# Fitting a minibinder's sheet to a DUF4878 domain protein

This site on a bacterial DUF4878 domain-containing protein mixes two kinds of chemistry. Its helices expose nonpolar side chains, with acidic and basic residues close by. A binder has to cover the oily surface without stripping water from charges that it leaves unpaired. Here a 66-residue minibinder meets the site with a β-sheet.

All structures and binding changes described here come from computational prediction, not from laboratory measurement.

Target sequence: MNSKFFGIAFLFSQLVFIPSCSQKRVDLNFVSHQCSDAEAVLKDFFKILETYDIRDSDTRNIISSFFESEEDRDLFIAKMTFEIRKKGAFYGNIVEYSILGSKFLPEQNRCDFEVAFVVRKKYPLGDVKIITYLSLFKRTEDGKWFIEKPDYIGDIEKRDERKFPDNIYY

Starting binder: SDFNYIFRFLEDVDLGNGRFLIILRVTAENGERYYLALYNHDGEYRSELIPATENSTIEDVIDRFR

Predicted complex (target, then binder):
């Protein structure tokens, strides 16, 4: 095997190992029909957030039914709040949203979504667009769809199982 | 190494001048409690785990970052 041919194969394998985040975005370019029920739940959730700031204590009770547990809800609130705050927005209620894509993951009974939503900041007055990735899962017992807790705040990768999730800390 | 932790969202605090503080309660399986602070510092996002004693308050955490 000559060195020129070997070097080409090496460069090709480096390109193939681009981080999985890029791969997921390409896969979410189409709306999955298997996710239509999950999408309806997600639309209802975002419709509530057009009126209620996700960060307000009253909102926790209103959105609780979209989560399997209070911990899932609270971790999701933390994720959303962090993403809003990173954009310098002070309001958490949304102006509008759109679902950019969805993918059904049958082994996990899960739907992955790419969502764009707009929040309004008070000073300077203006709109901030946020693109986020979130999932819903179907509970086997009754077939209901729930918003899945984030793997990590600011990251959609699966949560580390260590003593403290150091990955939460950036 | 394989401790279960329970997270509860407590507060989102506007510290002014683009600074913020998000506070969660973390409860370990053995009953040990912490505050988890998520904040920005000098343009970087950071976190800090702060032991919660019986005399600790959310306001003490806020004042620490003020």
């Amino acid at each position: 095997m000559n060195s020129k041919f070997f070097g080409i194969a090496f460069l090709f394998s480096q390109l193939v190992f681009i981080p999985s985040c890029s791969q997921k975005r390409v896969d979410l370019n189409f709306v999955s029909h298997q996710c239509s029920d999950a999408e309806a739940v997600l639309k209802d959730f975002f419709k509530i957030l057009e009126t209620y700031d996700i960060r307000d204590s009253d909102t926790r009770n209103i959105i609780s039914s979209f989560f399997e547990s209070e911990e899932d809800r609270d971790l999701f609130i933390a994720k959303m709040t962090f993403e809003i705050r990173k954009k310098g927005a002070f309001y958490g209620n949304i102006v509008e949203y759109s679902i950019l894509g969805s993918k059904f993951l049958p082994e996990q009974n899960r739907c992955d979504f790419e969502v764009a939503f707009v929040v309004r900041k008070k000073y300077p007055l203006g709109d901030v667009k946020i693109i986020t990735y979130l999932s819903l899962f179907k509970r086997t017992e009754d077939g209901k769809w729930f918003i899945e807790k984030p793997d990590y705040i600011g990251d959609i990768e699966k949560r580390d199982e260590r003593k403290f999730p150091d990955n939460i800390y950036y | 190494s394989d401790f279960n932790y329970i997270f509860r969202f407590l507060e989102d605090v506007d510290l002014g001048n683009g600074r913020f503080l998000i506070i969660l309660r973390v409860t370990a399986e053995n009953g040990e409690r912490y505050y988890l602070a998520l904040y920005n510092h000098d343009g970087e996002y950071r976190s800090e785990l702060i032991p919660a004693t019986e005399n600790s308050t959310i306001e003490d955490v806020i004042d620490r970052f003020r």

In the starting model, the binder's first strand runs along the target, with Phe9 making backbone hydrogen bonds to target Arg60 and Asp74. Binder Phe20, Ile22, Leu38 and Tyr45, from the other strands, gather around target Phe82. Each variant is built on the running best, initially this design, and compared with it.

## The first strand and its surroundings

With arginine in place of Ile6 and alanine in place of Glu48, the binder's predicted affinity goes up. Ile6 only grazes target Glu71, whereas Arg6 rests against it and forms a salt bridge. Glu48 has no stable partner, and Ala48 just brushes target Asn167 and Ile168. The binder also shifts, taking its Leu49 off target Phe164. The new charge pair is a plausible cause, though this variant cannot separate the mutations. Both are carried forward.

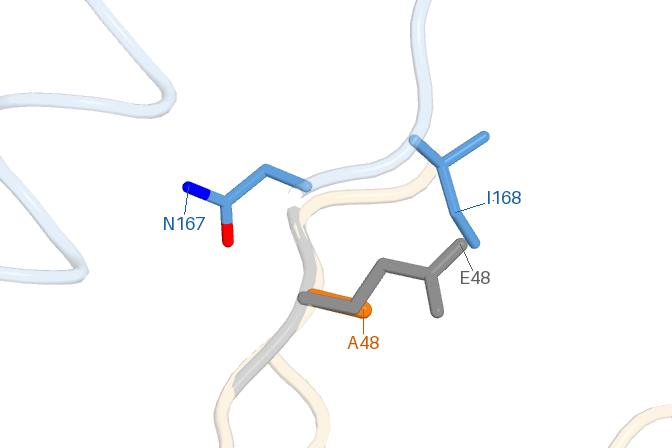
Alanine (orange) in place of binder Glu48 (gray) near target Asn167 and Ile168 (blue), with the old binder laid onto the new pose. These views use one predicted model apiece and draw its polar contacts as dashes; some don't hold up in repeat predictions, and the text doesn't count them.

If threonine is put in place of Arg6, binding is predicted to go down. The short, neutral side chain loses the salt bridge and hardly reaches target Glu71. This single mutation suggests that arginine's length and charge are useful here, and Arg6 stays.

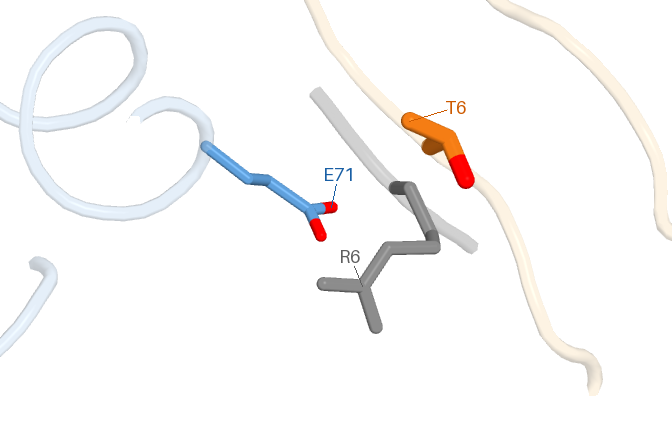
Threonine in place of binder Arg6, beside target Glu71.

The variant with isoleucine in place of Phe9 and tyrosine in place of Glu32 has an estimated affinity below that of the running best. Beforehand, Phe9 lies against target Arg60, Asp74, Ile77 and Ala78, while Glu32, on the third strand, pairs with target Lys4. The variant cannot be placed reliably, so its contacts are unknown. Losing either the ring or the salt bridge could be responsible, and neither mutation is kept.

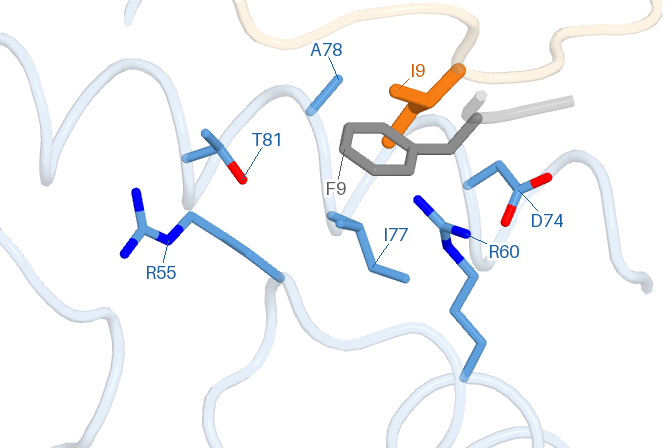
Isoleucine in place of binder Phe9, with target Arg60, Asp74, Ile77 and Ala78.

For tryptophan in place of Phe9 together with glutamine in place of Asp12, predicted affinity is sharply down. In the running best, Asp12 touches target Thr81 and forms salt bridges with target Arg55 and Arg85. No trustworthy arrangement emerges for the variant. Neutral glutamine cannot replace those charge pairs, and tryptophan may crowd the space that Phe9 fills, but their shares of the loss are unknown. Both are dropped.

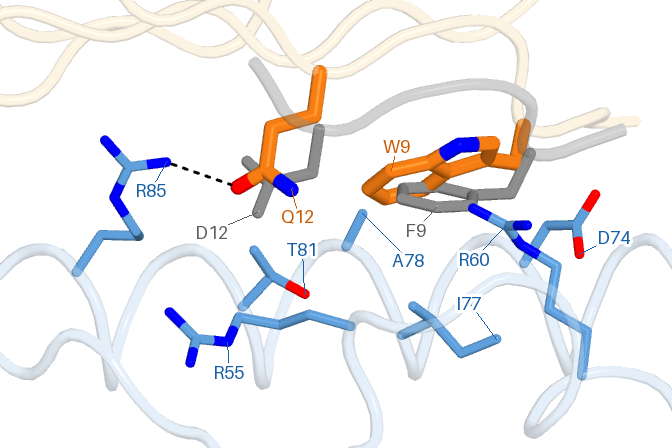
Tryptophan in place of binder Phe9 and glutamine in place of Asp12, with target Arg55, Arg60, Asp74, Thr81 and Arg85.

If the binder takes lysine in place of Arg6 and glutamine in place of Phe20, binding is expected to fall steeply. The model is again unsure where the binder sits. Lysine retains the charge that Arg6 offers target Glu71, while glutamine removes a second-strand ring that lies on target Phe82 and Arg85. The latter is the more drastic chemical change, but it is not tested alone. The pair is discarded.

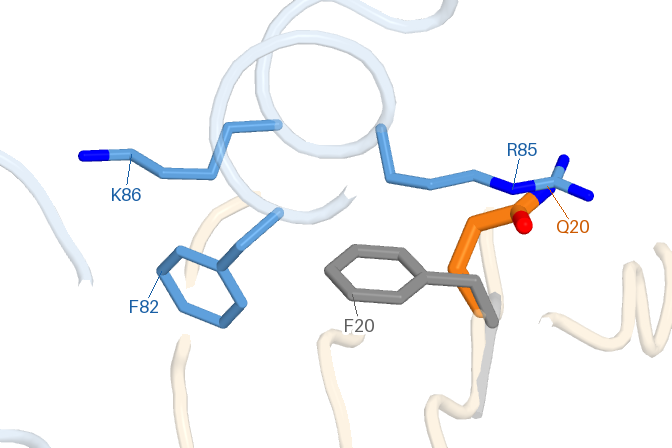
Glutamine in place of binder Phe20, laid onto the earlier pose beside target Phe82, Arg85 and Lys86.

With alanine in place of Arg8, affinity is estimated to be close to that of the running best. A salt bridge to target Glu70 disappears, leaving only a glancing contact with target Asp74. As the binder moves, its Arg46 meets target Tyr170 and its Leu49 regains target Phe164. These contacts may compensate, or the bridge may be worth little. Arg8 is retained.

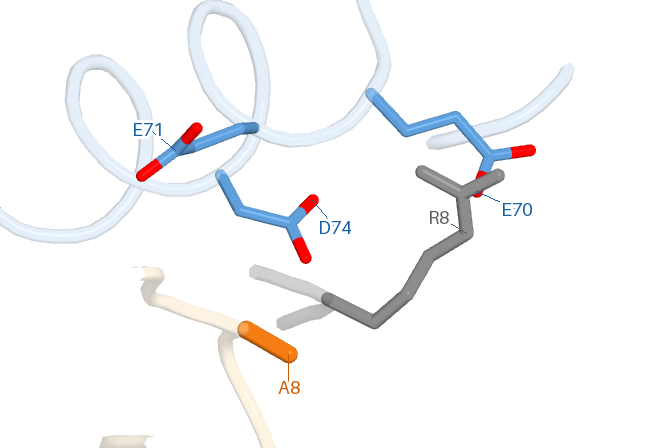
Alanine in place of binder Arg8, near target Glu70, Glu71 and Asp74.

Leucine in place of Phe9 sends predicted affinity down. Leucine preserves the backbone hydrogen bonds and still touches target Arg60, Asp74 and Ile77, but it misses Ala78. The pose changes, and binder Asp12 loses its bridge to target Arg55. Being nonpolar is apparently not enough here: the ring's reach and flat shape may help seat the strand. Phe9 stays.

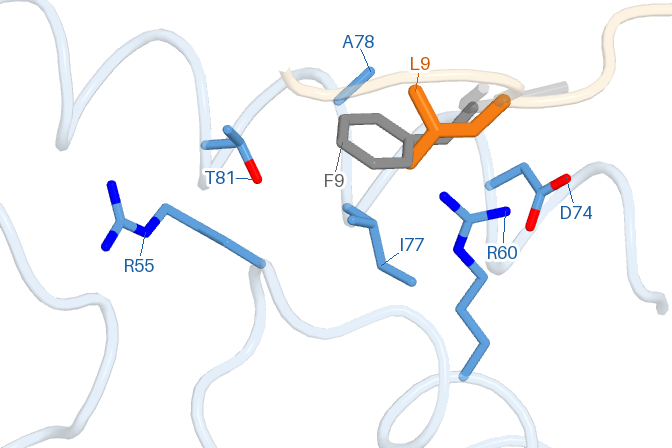
Leucine in place of binder Phe9, with target Arg55, Arg60, Asp74, Ile77 and Ala78.

If proline goes in place of Arg6, modelled binding weakens. Like threonine, it makes scant contact with target Glu71 and offers no salt bridge. Proline also lacks a backbone NH and fits poorly in strands, which may contribute to the accompanying shift in pose. It is not adopted.

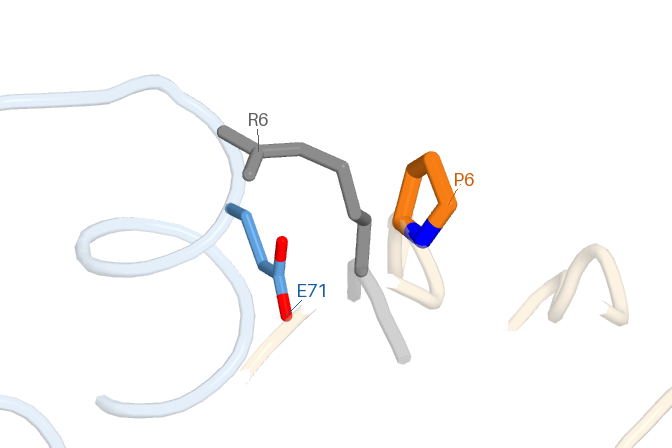
Proline in place of binder Arg6, beside target Glu71.

## The sheet face around target Ala78, Phe82 and Lys86

The variant with aspartate in place of Tyr45 has an estimated affinity far higher than that of the running best. Tyrosine, on the fourth strand, leans on target Phe82 and Lys86. Aspartate keeps both contacts and adds a salt bridge to the lysine. The binder resettles, bringing its Phe20 against target Lys86 and its Ile22 against target Ala78. The gain probably reflects both charge pairing and this extra packing. Asp45 is carried forward.

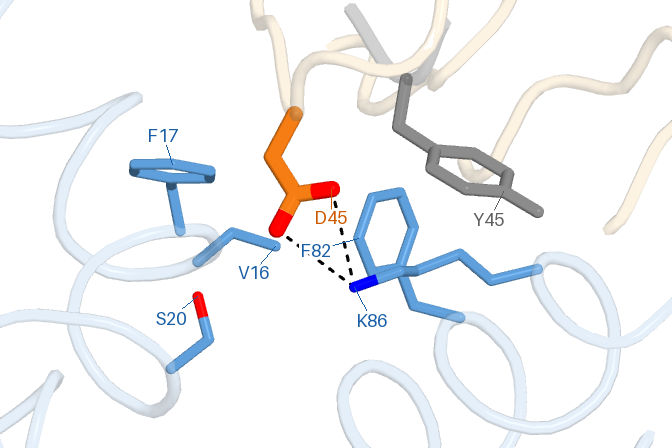
Aspartate in place of binder Tyr45, with target residues including Phe82 and Lys86.

With histidine in place of Leu24, predicted affinity drops a long way. Both side chains reach from the second strand to target Ala78, but alanine's methyl group offers a polar ring no hydrogen-bonding partner. The binder moves, and despite some new packing it loses the backbone hydrogen bonds from its Phe7 to target Glu71 and from its Phe9 to target Asp74. Binder Arg8 also approaches the like-charged target Arg60. A local mismatch seems to unsettle the neighbouring strand, and Leu24 stays.

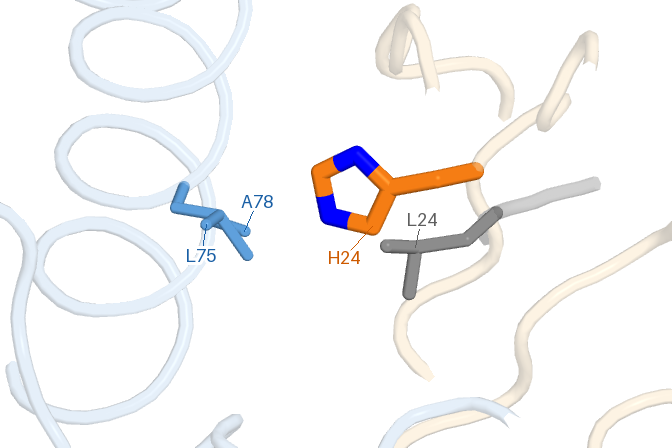
Histidine in place of binder Leu24, near target Leu75 and Ala78.

If isoleucine is put in place of Arg46, binding is predicted to be much weaker. This fourth-strand arginine has no persistent contact with the target, and the variant has no dependable pose, so the contacts do not explain the loss. Arg46 is kept.

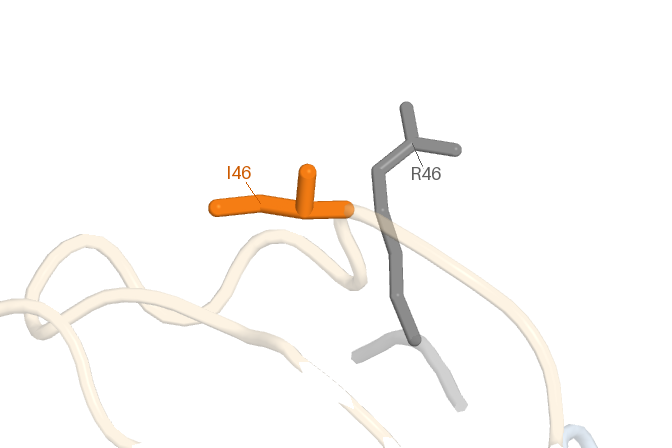
Isoleucine in place of binder Arg46, laid onto the earlier pose, with no target residue close enough to draw.

With serine in place of Asp45, estimated affinity is far below that of the running best. Serine still touches target Phe82, but in the shifted pose it loses both the packing and the salt bridge with target Lys86. Large tyrosine and small serine both fare much worse than aspartate, which points to negative charge as the useful feature. Asp45 remains.

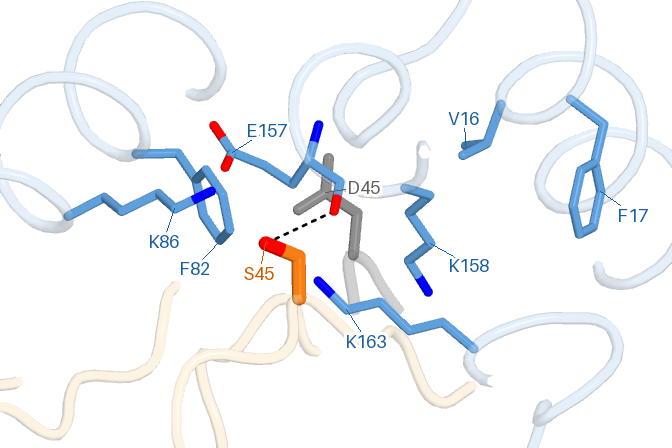
Serine in place of binder Asp45, with target residues including Phe82 and Lys86.

Tryptophan in place of Phe20 brings predicted affinity down. The larger ring keeps target Phe82 and Arg85 but gives up Lys86, and binder Ile22 comes away from target Ala78. These are the packing contacts that arrived with Asp45, so the added bulk may disturb that fit. Phe20 stays.

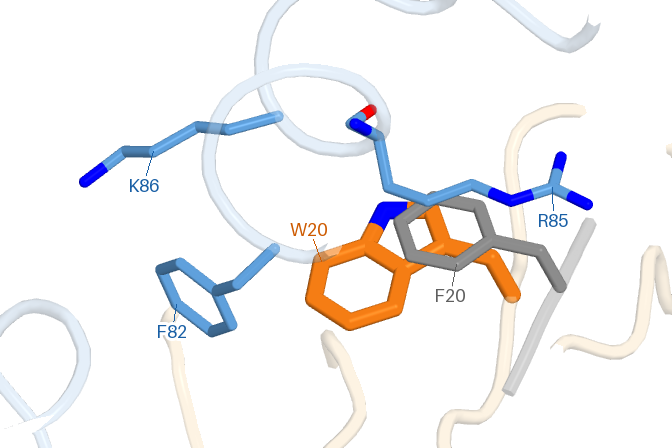
Tryptophan in place of binder Phe20, beside target Phe82, Arg85 and Lys86.

If the binder carries arginine in place of Phe3 and leucine in place of Asp12, binding is expected to fall sharply. Phe3, in a loop, only skims target Glu157, Arg162 and Phe164, and Arg3 finds no lasting partner. Leu12 lies against target Arg55, Thr81 and Arg85 but cannot pair with either positive charge. The lost salt bridges are the likelier cause, although the loop mutation may contribute. Neither is kept.

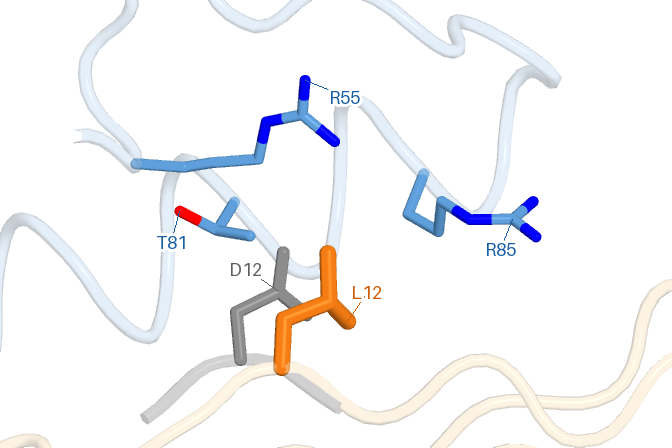
Leucine in place of binder Asp12, with target Arg55, Thr81 and Arg85.

The variant with valine in place of Ile22 is estimated to bind more tightly than the running best. Valine is one carbon smaller but keeps the β-branched shape that suits a strand, and it touches the same target residues, Ala78, Thr81 and Phe82. The contacts alone therefore do not explain the gain. Since the pose shifts, less bulk may let the sheet sit more comfortably on the helix. Val22 is carried forward.

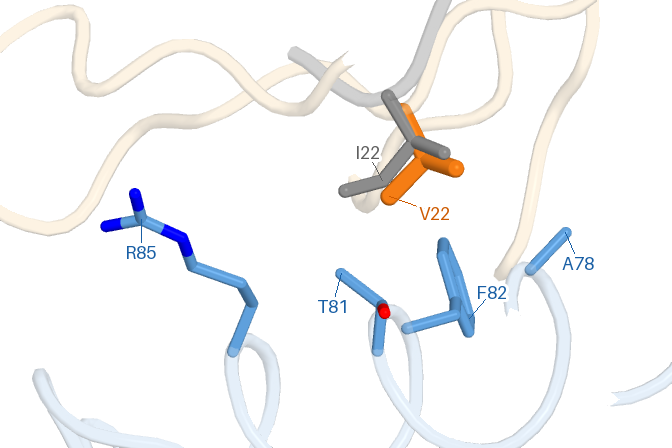
Valine in place of binder Ile22, with target Ala78, Thr81, Phe82 and Arg85.

## The flank near target Tyr152 and Ile156

For tyrosine in place of Phe7, predicted affinity is about level. Both residues hydrogen-bond through the backbone to target Glu71 and rest on target Leu75, while tyrosine trades target Ile156 for Ile153. In the adjusted pose, binder Arg8 pairs with target Asp74, and binder Leu38 and Asp45 reach target Ile156. These additions bring no clear benefit, so Phe7 stays.

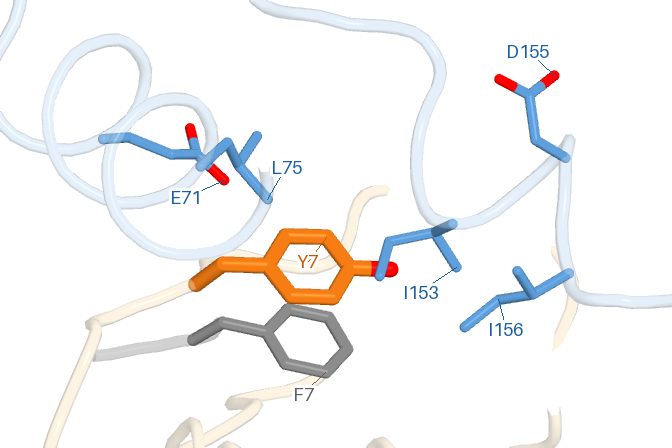
Tyrosine in place of binder Phe7, near target Glu71, Leu75, Ile153 and Ile156.

If lysine goes in place of Ser47, modelled binding stays roughly flat. Serine, on the fourth strand, makes faint contact with target Phe164, whereas lysine hydrogen-bonds to the backbone of target Tyr152. The cost of restraining and partly dehydrating a flexible, charged side chain may cancel that bond's value. The mutation is not kept.

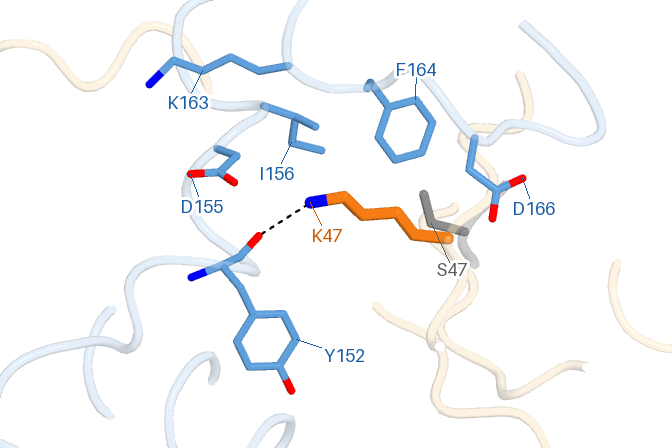
Lysine in place of binder Ser47, with target Tyr152, Asp155 and Phe164.

Combining leucine in place of Asp2 with lysine in place of Ser47 gives an estimated affinity close to that of the running best. Neither residue at loop position 2 engages the target steadily, and Lys47 again bonds to the backbone of target Tyr152. A shift brings binder Phe3 and Tyr5 onto target Glu161, and binder Phe65 onto target Tyr170, without evident reward. Neither mutation is carried forward.

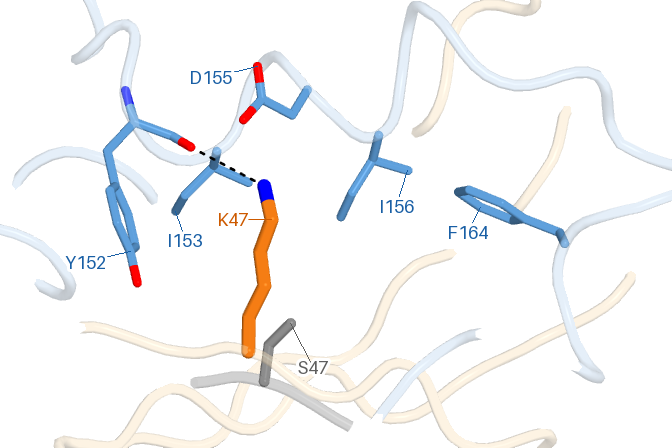
Lysine in place of binder Ser47, near target Tyr152, Ile153, Ile156 and Phe164.

## The interface as a whole

The best design overall has arginine in place of Ile6, valine in place of Ile22, aspartate in place of Tyr45 and alanine in place of Glu48. Its predicted binding is far better than that of the starting design, and its interface is modelled with confidence.

Final binder: SDFNYRFRFLEDVDLGNGRFLVILRVTAENGERYYLALYNHDGEDRSALIPATENSTIEDVIDRFR

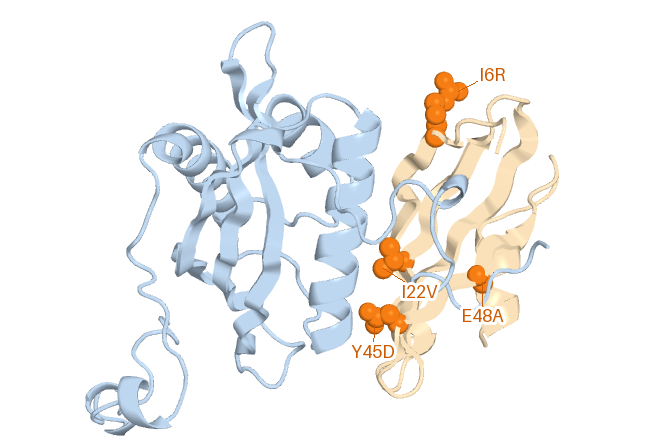
The final complex, with the target in pale blue, the binder in pale orange and the side chains that differ from the start as orange spheres.

The predictions favor a closely fitted nonpolar centre. This means phenylalanine at binder position 9 against target Ile77 and Ala78, phenylalanine at 20 and compact valine at 22 against target Phe82, and leucine at 24 over target Ala78. Position 7 accepts phenylalanine or tyrosine and, with position 9, ties the first strand to the target through backbone hydrogen bonds.

Around that centre, the predictions favor specific opposite charges. The clearest case is binder Asp45 with target Lys86. Binder Asp12 appears to suit target Arg55 and Arg85, though it is only ever changed alongside another residue. Arginine at position 6 outperforms threonine and proline near target Glu71, although that salt bridge is not among the final model's main contacts.

Extra contacts on the flank, such as that of binder Lys47, add little predicted affinity. The models argue against leucine at position 9, added bulk at 20, a polar ring at 24 and a neutral residue at 45. They also favor keeping Arg46, a reminder that a binder residue can matter without steadily touching the target.